# Fitting a minibinder to a Fusarium cytochrome b5 domain protein

How can one small protein cover both a greasy helix and a patch of aromatic side chains rimmed with charges? This site on a Fusarium cytochrome b5 heme-binding domain-containing protein poses that problem for a three-helix, 81-residue minibinder.

Target sequence: MDHVERQMAQQAAQDLSLSSLATPLNLILLSAVLYTAYALLRPSPPPSLPRDAPSTVFRTYTPHTLLPFNGEDDKPVYLAVRGRVFDVTRGRNFYGPGGPYSNFAGRDASRGLACGSFDEDMLTKDLDGPLDKLEGLDGEQMEALQGWEERFLEKYDVVGRLMSVADAEKA

Starting binder: QRRRRRLLALLRILRAVLRFQRNPTEEGFKKAKKEIQLILFDIEPELDDEDERPMGTFYRTVEAVLRIEAEERERRRRRRR

Co-folded model of the target and the binder:
């Protein structure tokens, strides 16, 4: 009788405690939000110098030869959109290892961009087979993909084209 | 103006995190991660090199925290059963 009432009171006190909102993880989140807001509001640093001249050699890539360009070991980050291979190394913090879009690094991103999805099933699993023909996409998804293609053309350099292994052997 | 869009993106991400924290299951983690990825994708074309670093670091921190919370929820469930 007395024990049950004490246990219920303890439970209610825990539920109302501000300490449950101030967990170490929530403090880390708050700090991350505040630091990021500060970093975004501060004056822009001096412009960075261009690293090198734009990539100069237009190449044909297959899914196998594209795959190593994933930003590991200081490698460039490449990805393909609608048959064009883009150098997205400037966006390494997003497309490189640990970034929110690292699944696209070294891969054909077309279906993922069209669908607005970063799931692994948006990526071509059979690297020896034909490229993703983008079947099953509706007009809205194709418009989204076209919009992304235009943005990539504005921001990143095209360094080649993507072809299936079969098509690359015939070329 | 671009600063405003970036700050609004941070607020949208925070809302997604708070929604996840009400029920931090593994499925909730995947949903929150996807939502955060989409929020960041909307602003990515506008970011320059100086803004991408803090946003990338922010994403890594948030994703790690959400993953830990989902794993803690799952570990507690296994101990009770």

Every structure and binding effect here is computed rather than measured. Each mutant is compared with its parent, the best design so far.

## E52Q and M55F

Problem: What do glutamine at 52 and phenylalanine at 55 do in binder helix 3?

Solution: The pair is predicted to stabilize the complex, and this mutant becomes the parent. Gln52 stays against target Phe94 but gives up the salt bridge to target Lys155. Phe55, like the methionine, meets target Leu40 and Phe94. Its ring may fill that space better, though neither substitution is tested alone.

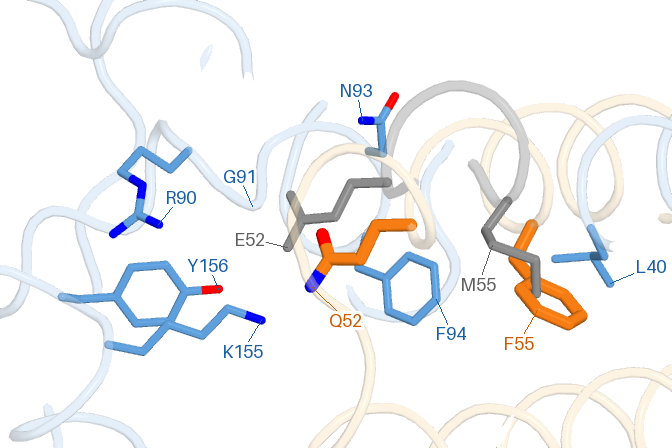
E52Q and M55F near target Leu40, Phe94 and Lys155, with old side chains gray, new ones orange and target residues blue. Only one of the repeated predictions is pictured each time, with dashes for its possible hydrogen bonds; a bond that most other predictions lack is treated as absent in the text.

## R3V and L18I

Problem: How does binder helix 1 take two beta-branched side chains?

Solution: Predicted stability is about the same, so the parent stays. Val3 only grazes target Leu41, where arginine rested. Neither residue at binder position 18 makes lasting contact with the target.

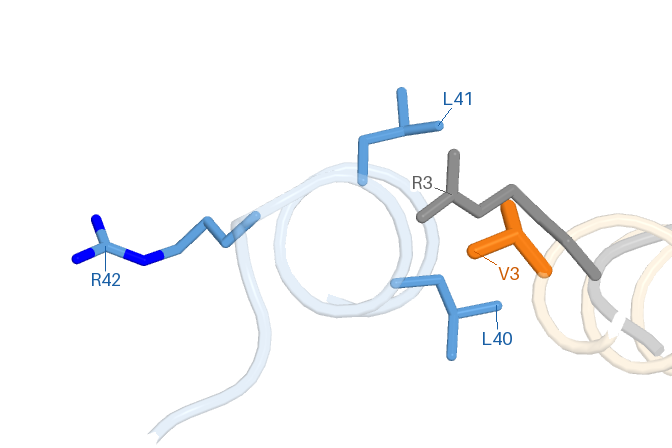
R3V beside target Leu40, Leu41 and Arg42.

## D49K and P54R

Problem: What follows from adding positive charge early in binder helix 3?

Solution: These substitutions are predicted to destabilize the complex and are dropped. Binder Asp49 forms a salt bridge with target Arg90, which the like-charged lysine cannot keep. Arg54 adds a hydrogen bond to the backbone of target Ala39, apparently too little compensation.

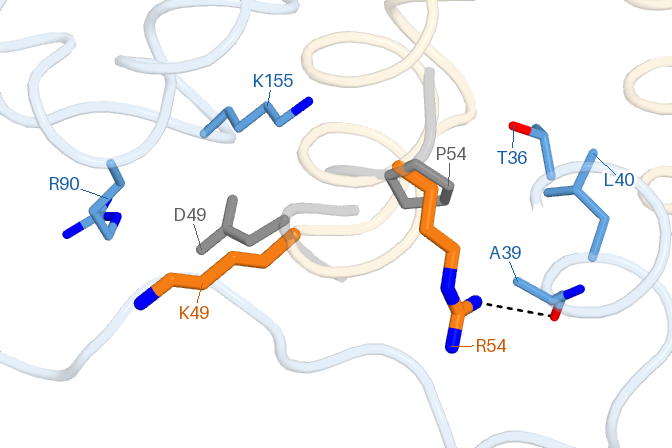
D49K and P54R with target Ala39, Arg90 and Lys155.

## L38F and L40G

Problem: What if one leucine in binder helix 2 grows and another loses its side chain?

Solution: The model predicts strong destabilization, and the parent is kept. Phe38 only skims target Phe118, where leucine packed, and Gly40 abandons target Phe94 and Pro100. Binder Tyr59 and Arg60 also lose contacts along the target's Pro97–Gly99 loop, although binder Asp42 gains a salt bridge to target Arg151. Lost nonpolar packing and glycine's flexibility are both plausible causes.

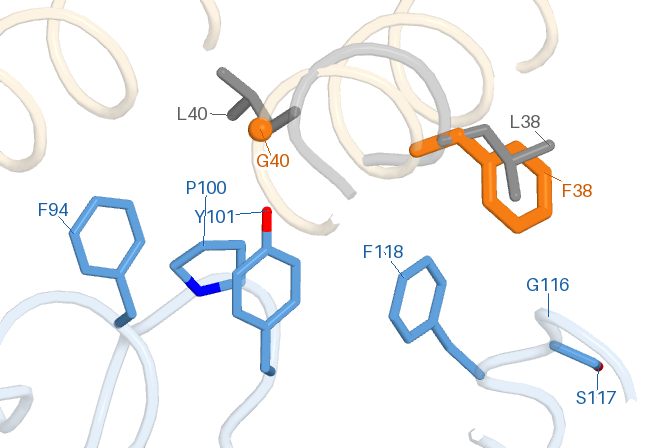
L38F and L40G near target Phe94, Pro100, Tyr101 and Phe118.

## L47M

Problem: How does methionine fare in the loop after binder helix 2?

Solution: It is neutral in the prediction and is not adopted. Both residues lie against target Phe94 and make a backbone hydrogen bond to target Lys155, suggesting that either nonpolar chain serves.

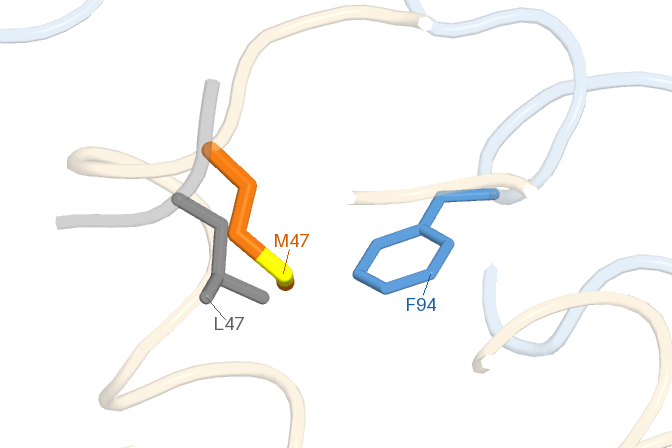
L47M next to target Phe94.

## F41I and E50L

Problem: What happens with isoleucine in binder helix 2 and leucine in helix 3?

Solution: Computed stability hardly moves, and the parent stands. Ile41 loses the ring's contact with target Leu113 but retains target Tyr101, Phe118 and Trp148, which may suffice. Binder position 50 only brushes target Pro45 either way.

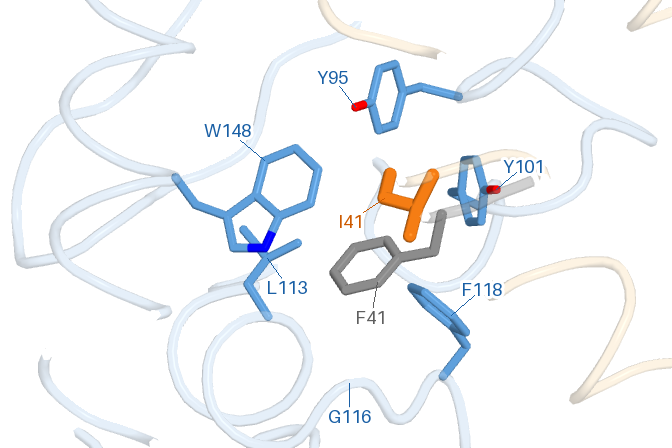
F41I among target Tyr101, Leu113, Phe118 and Trp148.

## L10K, K34H and F58A

Problem: What comes of one substitution in each binder helix?

Solution: Together they are predicted to destabilize the complex, so none is kept. Binder Leu10 and Phe58 jointly cover target Ala32, Val33, Thr36 and Ala37, whereas Lys10 and Ala58 touch target Leu40 instead. His34 loses a marginal contact with target Asp119. Uncovering the target's nonpolar helix probably matters most.

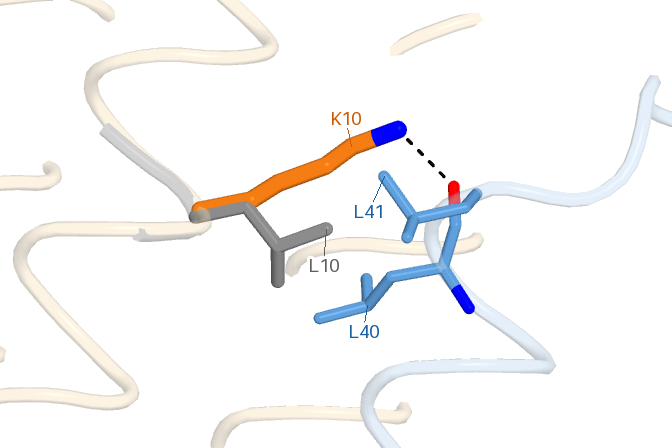
L10K near target Leu40 and Leu41, with the old binder laid onto the new pose.

## L10G and E69Y

Problem: How do glycine in binder helix 1 and tyrosine in helix 3 combine?

Solution: A less stable complex is predicted, and the mutant is set aside. Gly10 has no side chain to cover target Thr36 and Ala37. Tyr69 stays on target Leu25 and adds a hydrogen bond to target Asn26, but the loss at binder position 10 seems to outweigh it.

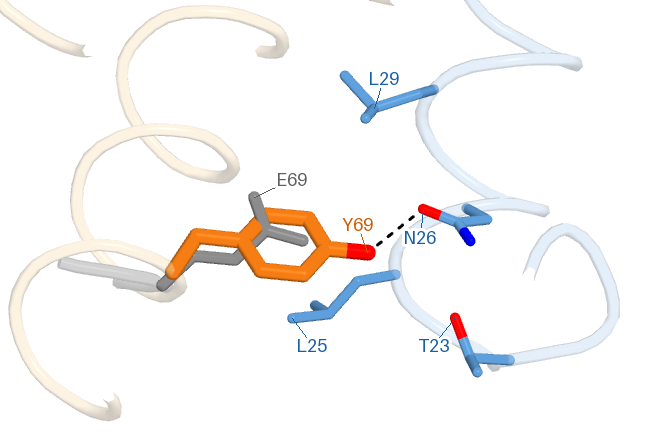
E69Y beside target Leu25, Asn26 and Leu29.

## R3D and R53K

Problem: What if arginines in binder helices 1 and 3 become aspartate and lysine?

Solution: Predicted binding is essentially unchanged, leaving the parent in place. Asp3 lets go of target Leu41, while Lys53 keeps arginine's contact with target Asn93. As with valine, losing binder Arg3 appears to cost little.

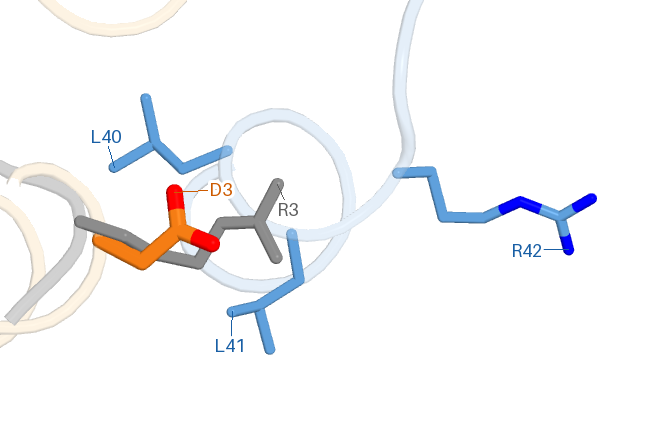
R3D beside target Leu40, Leu41 and Arg42.

## L10R, R53K and E69D

Problem: What does arginine in binder helix 1 do alongside two charge-preserving swaps in helix 3?

Solution: This mutant is predicted to destabilize the complex and is discarded. Lys53 and Asp69 keep their target partners, Asn93 and Leu25, but Arg10 leaves target Thr36 and Ala37 for Leu40. Every mutant lacking binder Leu10 fares worse, suggesting a need for nonpolar packing there, though each carries other substitutions.

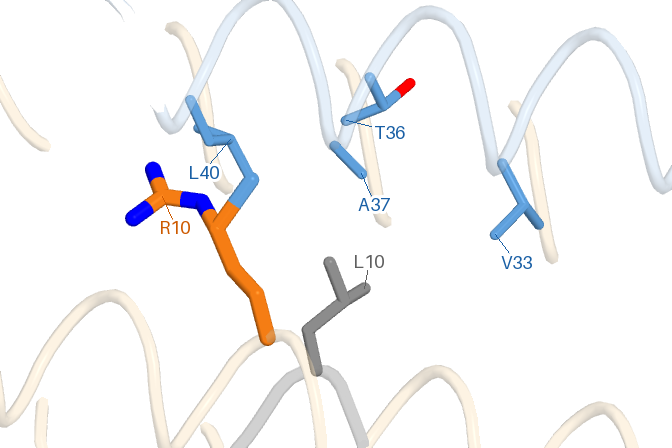
L10R with target Val33, Thr36, Ala37 and Leu40.

## F58L

Problem: How does leucine compare with phenylalanine at 58 in binder helix 3?

Solution: Leucine is predicted to stabilize the complex and is carried forward. It touches the same target residues, Ala32, Val33 and Thr36, while binder Gln37 and Pro54 gain packing against target Pro100 and Thr36, respectively. The smaller side chain may let the surfaces settle closer.

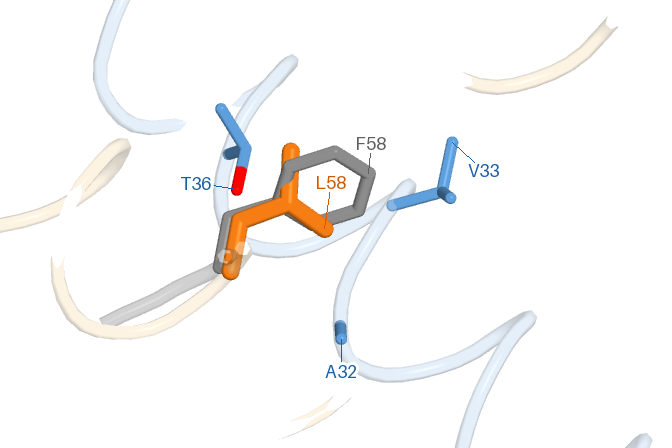
F58L against target Ala32, Val33 and Thr36.

## E44D and P54A

Problem: What results from shortening an acid in binder helix 2 and replacing a proline in helix 3?

Solution: The modelled complex is stabilized, making this the new parent. Glu44's links to target Phe94, Tyr95, Lys155 and Tyr156 give way to a hydrogen bond from Asp44 to target Tyr101. Binder Asp49 now pairs with target Lys155. Ala54 makes less contact than proline with target Thr36 and Ala39 but may suit a helix better. Either substitution could be responsible.

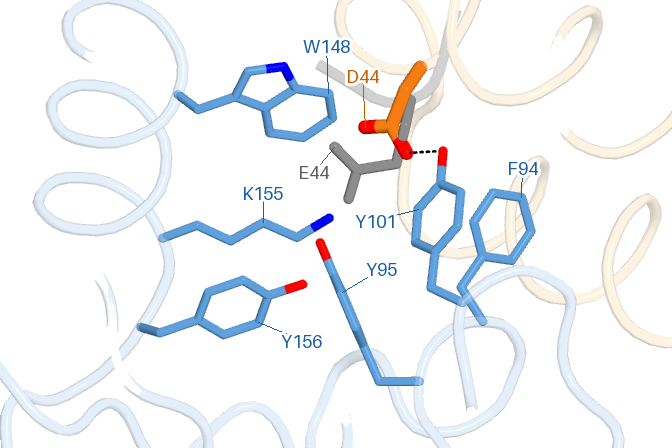
E44D among target Tyr95, Tyr101, Trp148 and Lys155.

## L38A and R53K

Problem: What do alanine in binder helix 2 and lysine in helix 3 change?

Solution: They make little difference to predicted stability, and neither is retained. In this parent, binder Leu38 only grazes target Gly116 and Phe118, so alanine has little to lose. Lys53 again preserves contact with target Asn93.

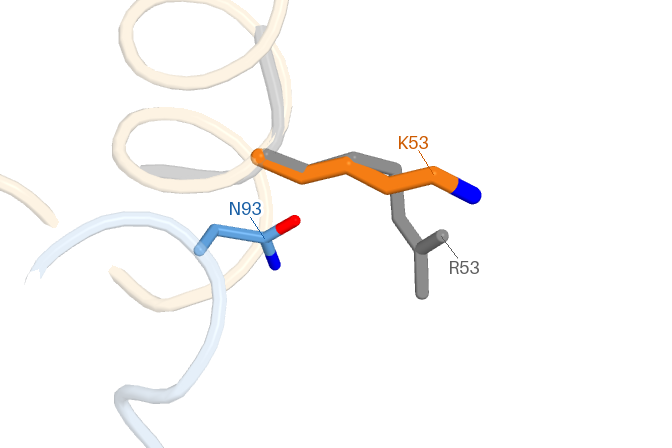
R53K next to target Asn93.

## L38A and F55Y

Problem: What if the same alanine accompanies tyrosine at binder position 55?

Solution: The prediction is level with the parent, which stays. Ala38 again makes no lasting contact. Tyr55 matches phenylalanine's packing against target Thr36, Leu40 and Phe94, with no evident benefit from its hydroxyl.

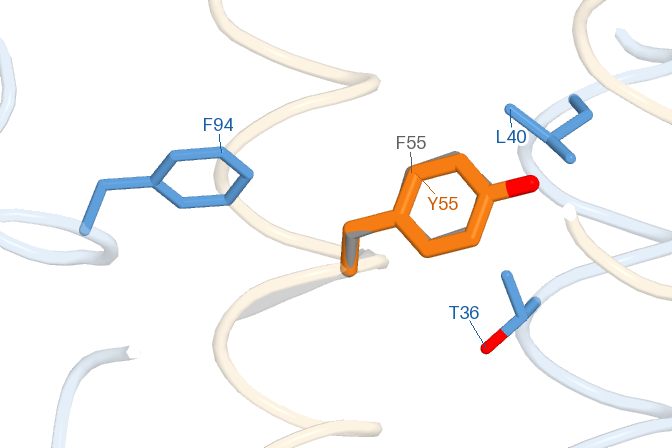
F55Y with target Thr36, Leu40 and Phe94.

## R6K, Q52E and Y59F

Problem: How does lysine in binder helix 1 fare with glutamate and phenylalanine in helix 3?

Solution: The trio is predicted to stabilize the complex and is kept. Lys6 stays on target Leu40, and Glu52 restores the salt bridge to target Lys155. Phe59 retains target Gly99 and Pro100 but loses Gly98. The recovered charge pair may help, though its effect is not isolated.

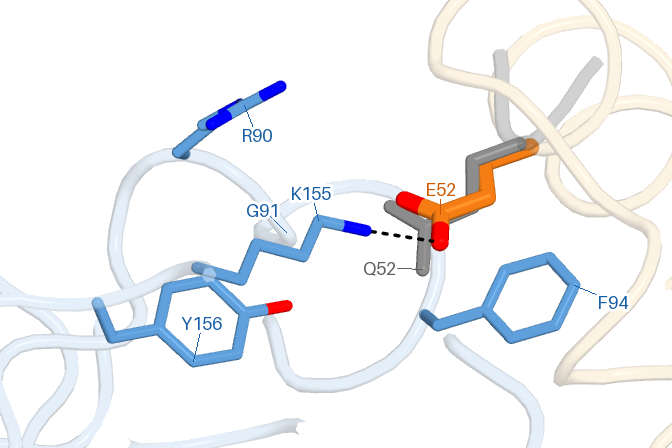
Q52E near target Arg90, Phe94 and Lys155.

## What this target wants

The last mutant is the best overall, with a predicted complex far more stable than the starting one. It carries R6K, E44D, P54A, M55F, F58L and Y59F.

Final binder: QRRRRKLLALLRILRAVLRFQRNPTEEGFKKAKKEIQLILFDIDPELDDEDERAFGTLFRTVEAVLRIEAEERERRRRRRR

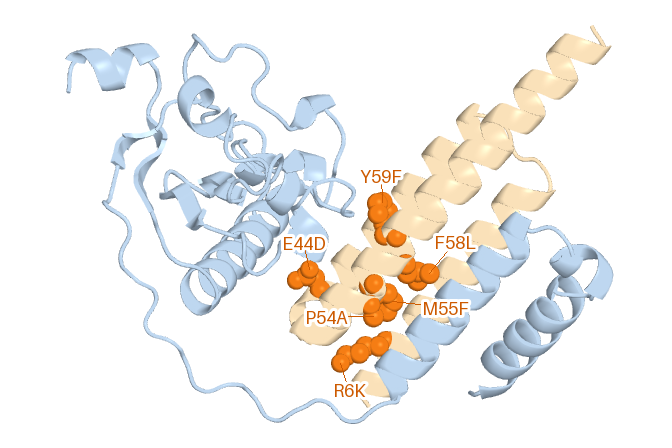
The final complex, with the target pale blue, the binder pale orange and side chains that differ from the start as orange spheres.

The predictions favor leucines at binder positions 10 and 58 against the target's nonpolar helix, and an aromatic ring at 55 spanning target Leu40 and Phe94. On the aromatic patch and its loops, they favor nonpolar side chains at binder positions 40, 41, 47 and 59. Around these sit the binder's acids: Asp44, Asp49 and Glu52 meet target Tyr101, Arg90 and Lys155, respectively.

Binder positions 3 and 53 appear tolerant. Judging from combined substitutions, the predictions disfavor positive charge or glycine at binder position 10, alanine at 58, added positive charge at 49 and 54, and especially glycine at 40 paired with phenylalanine at 38.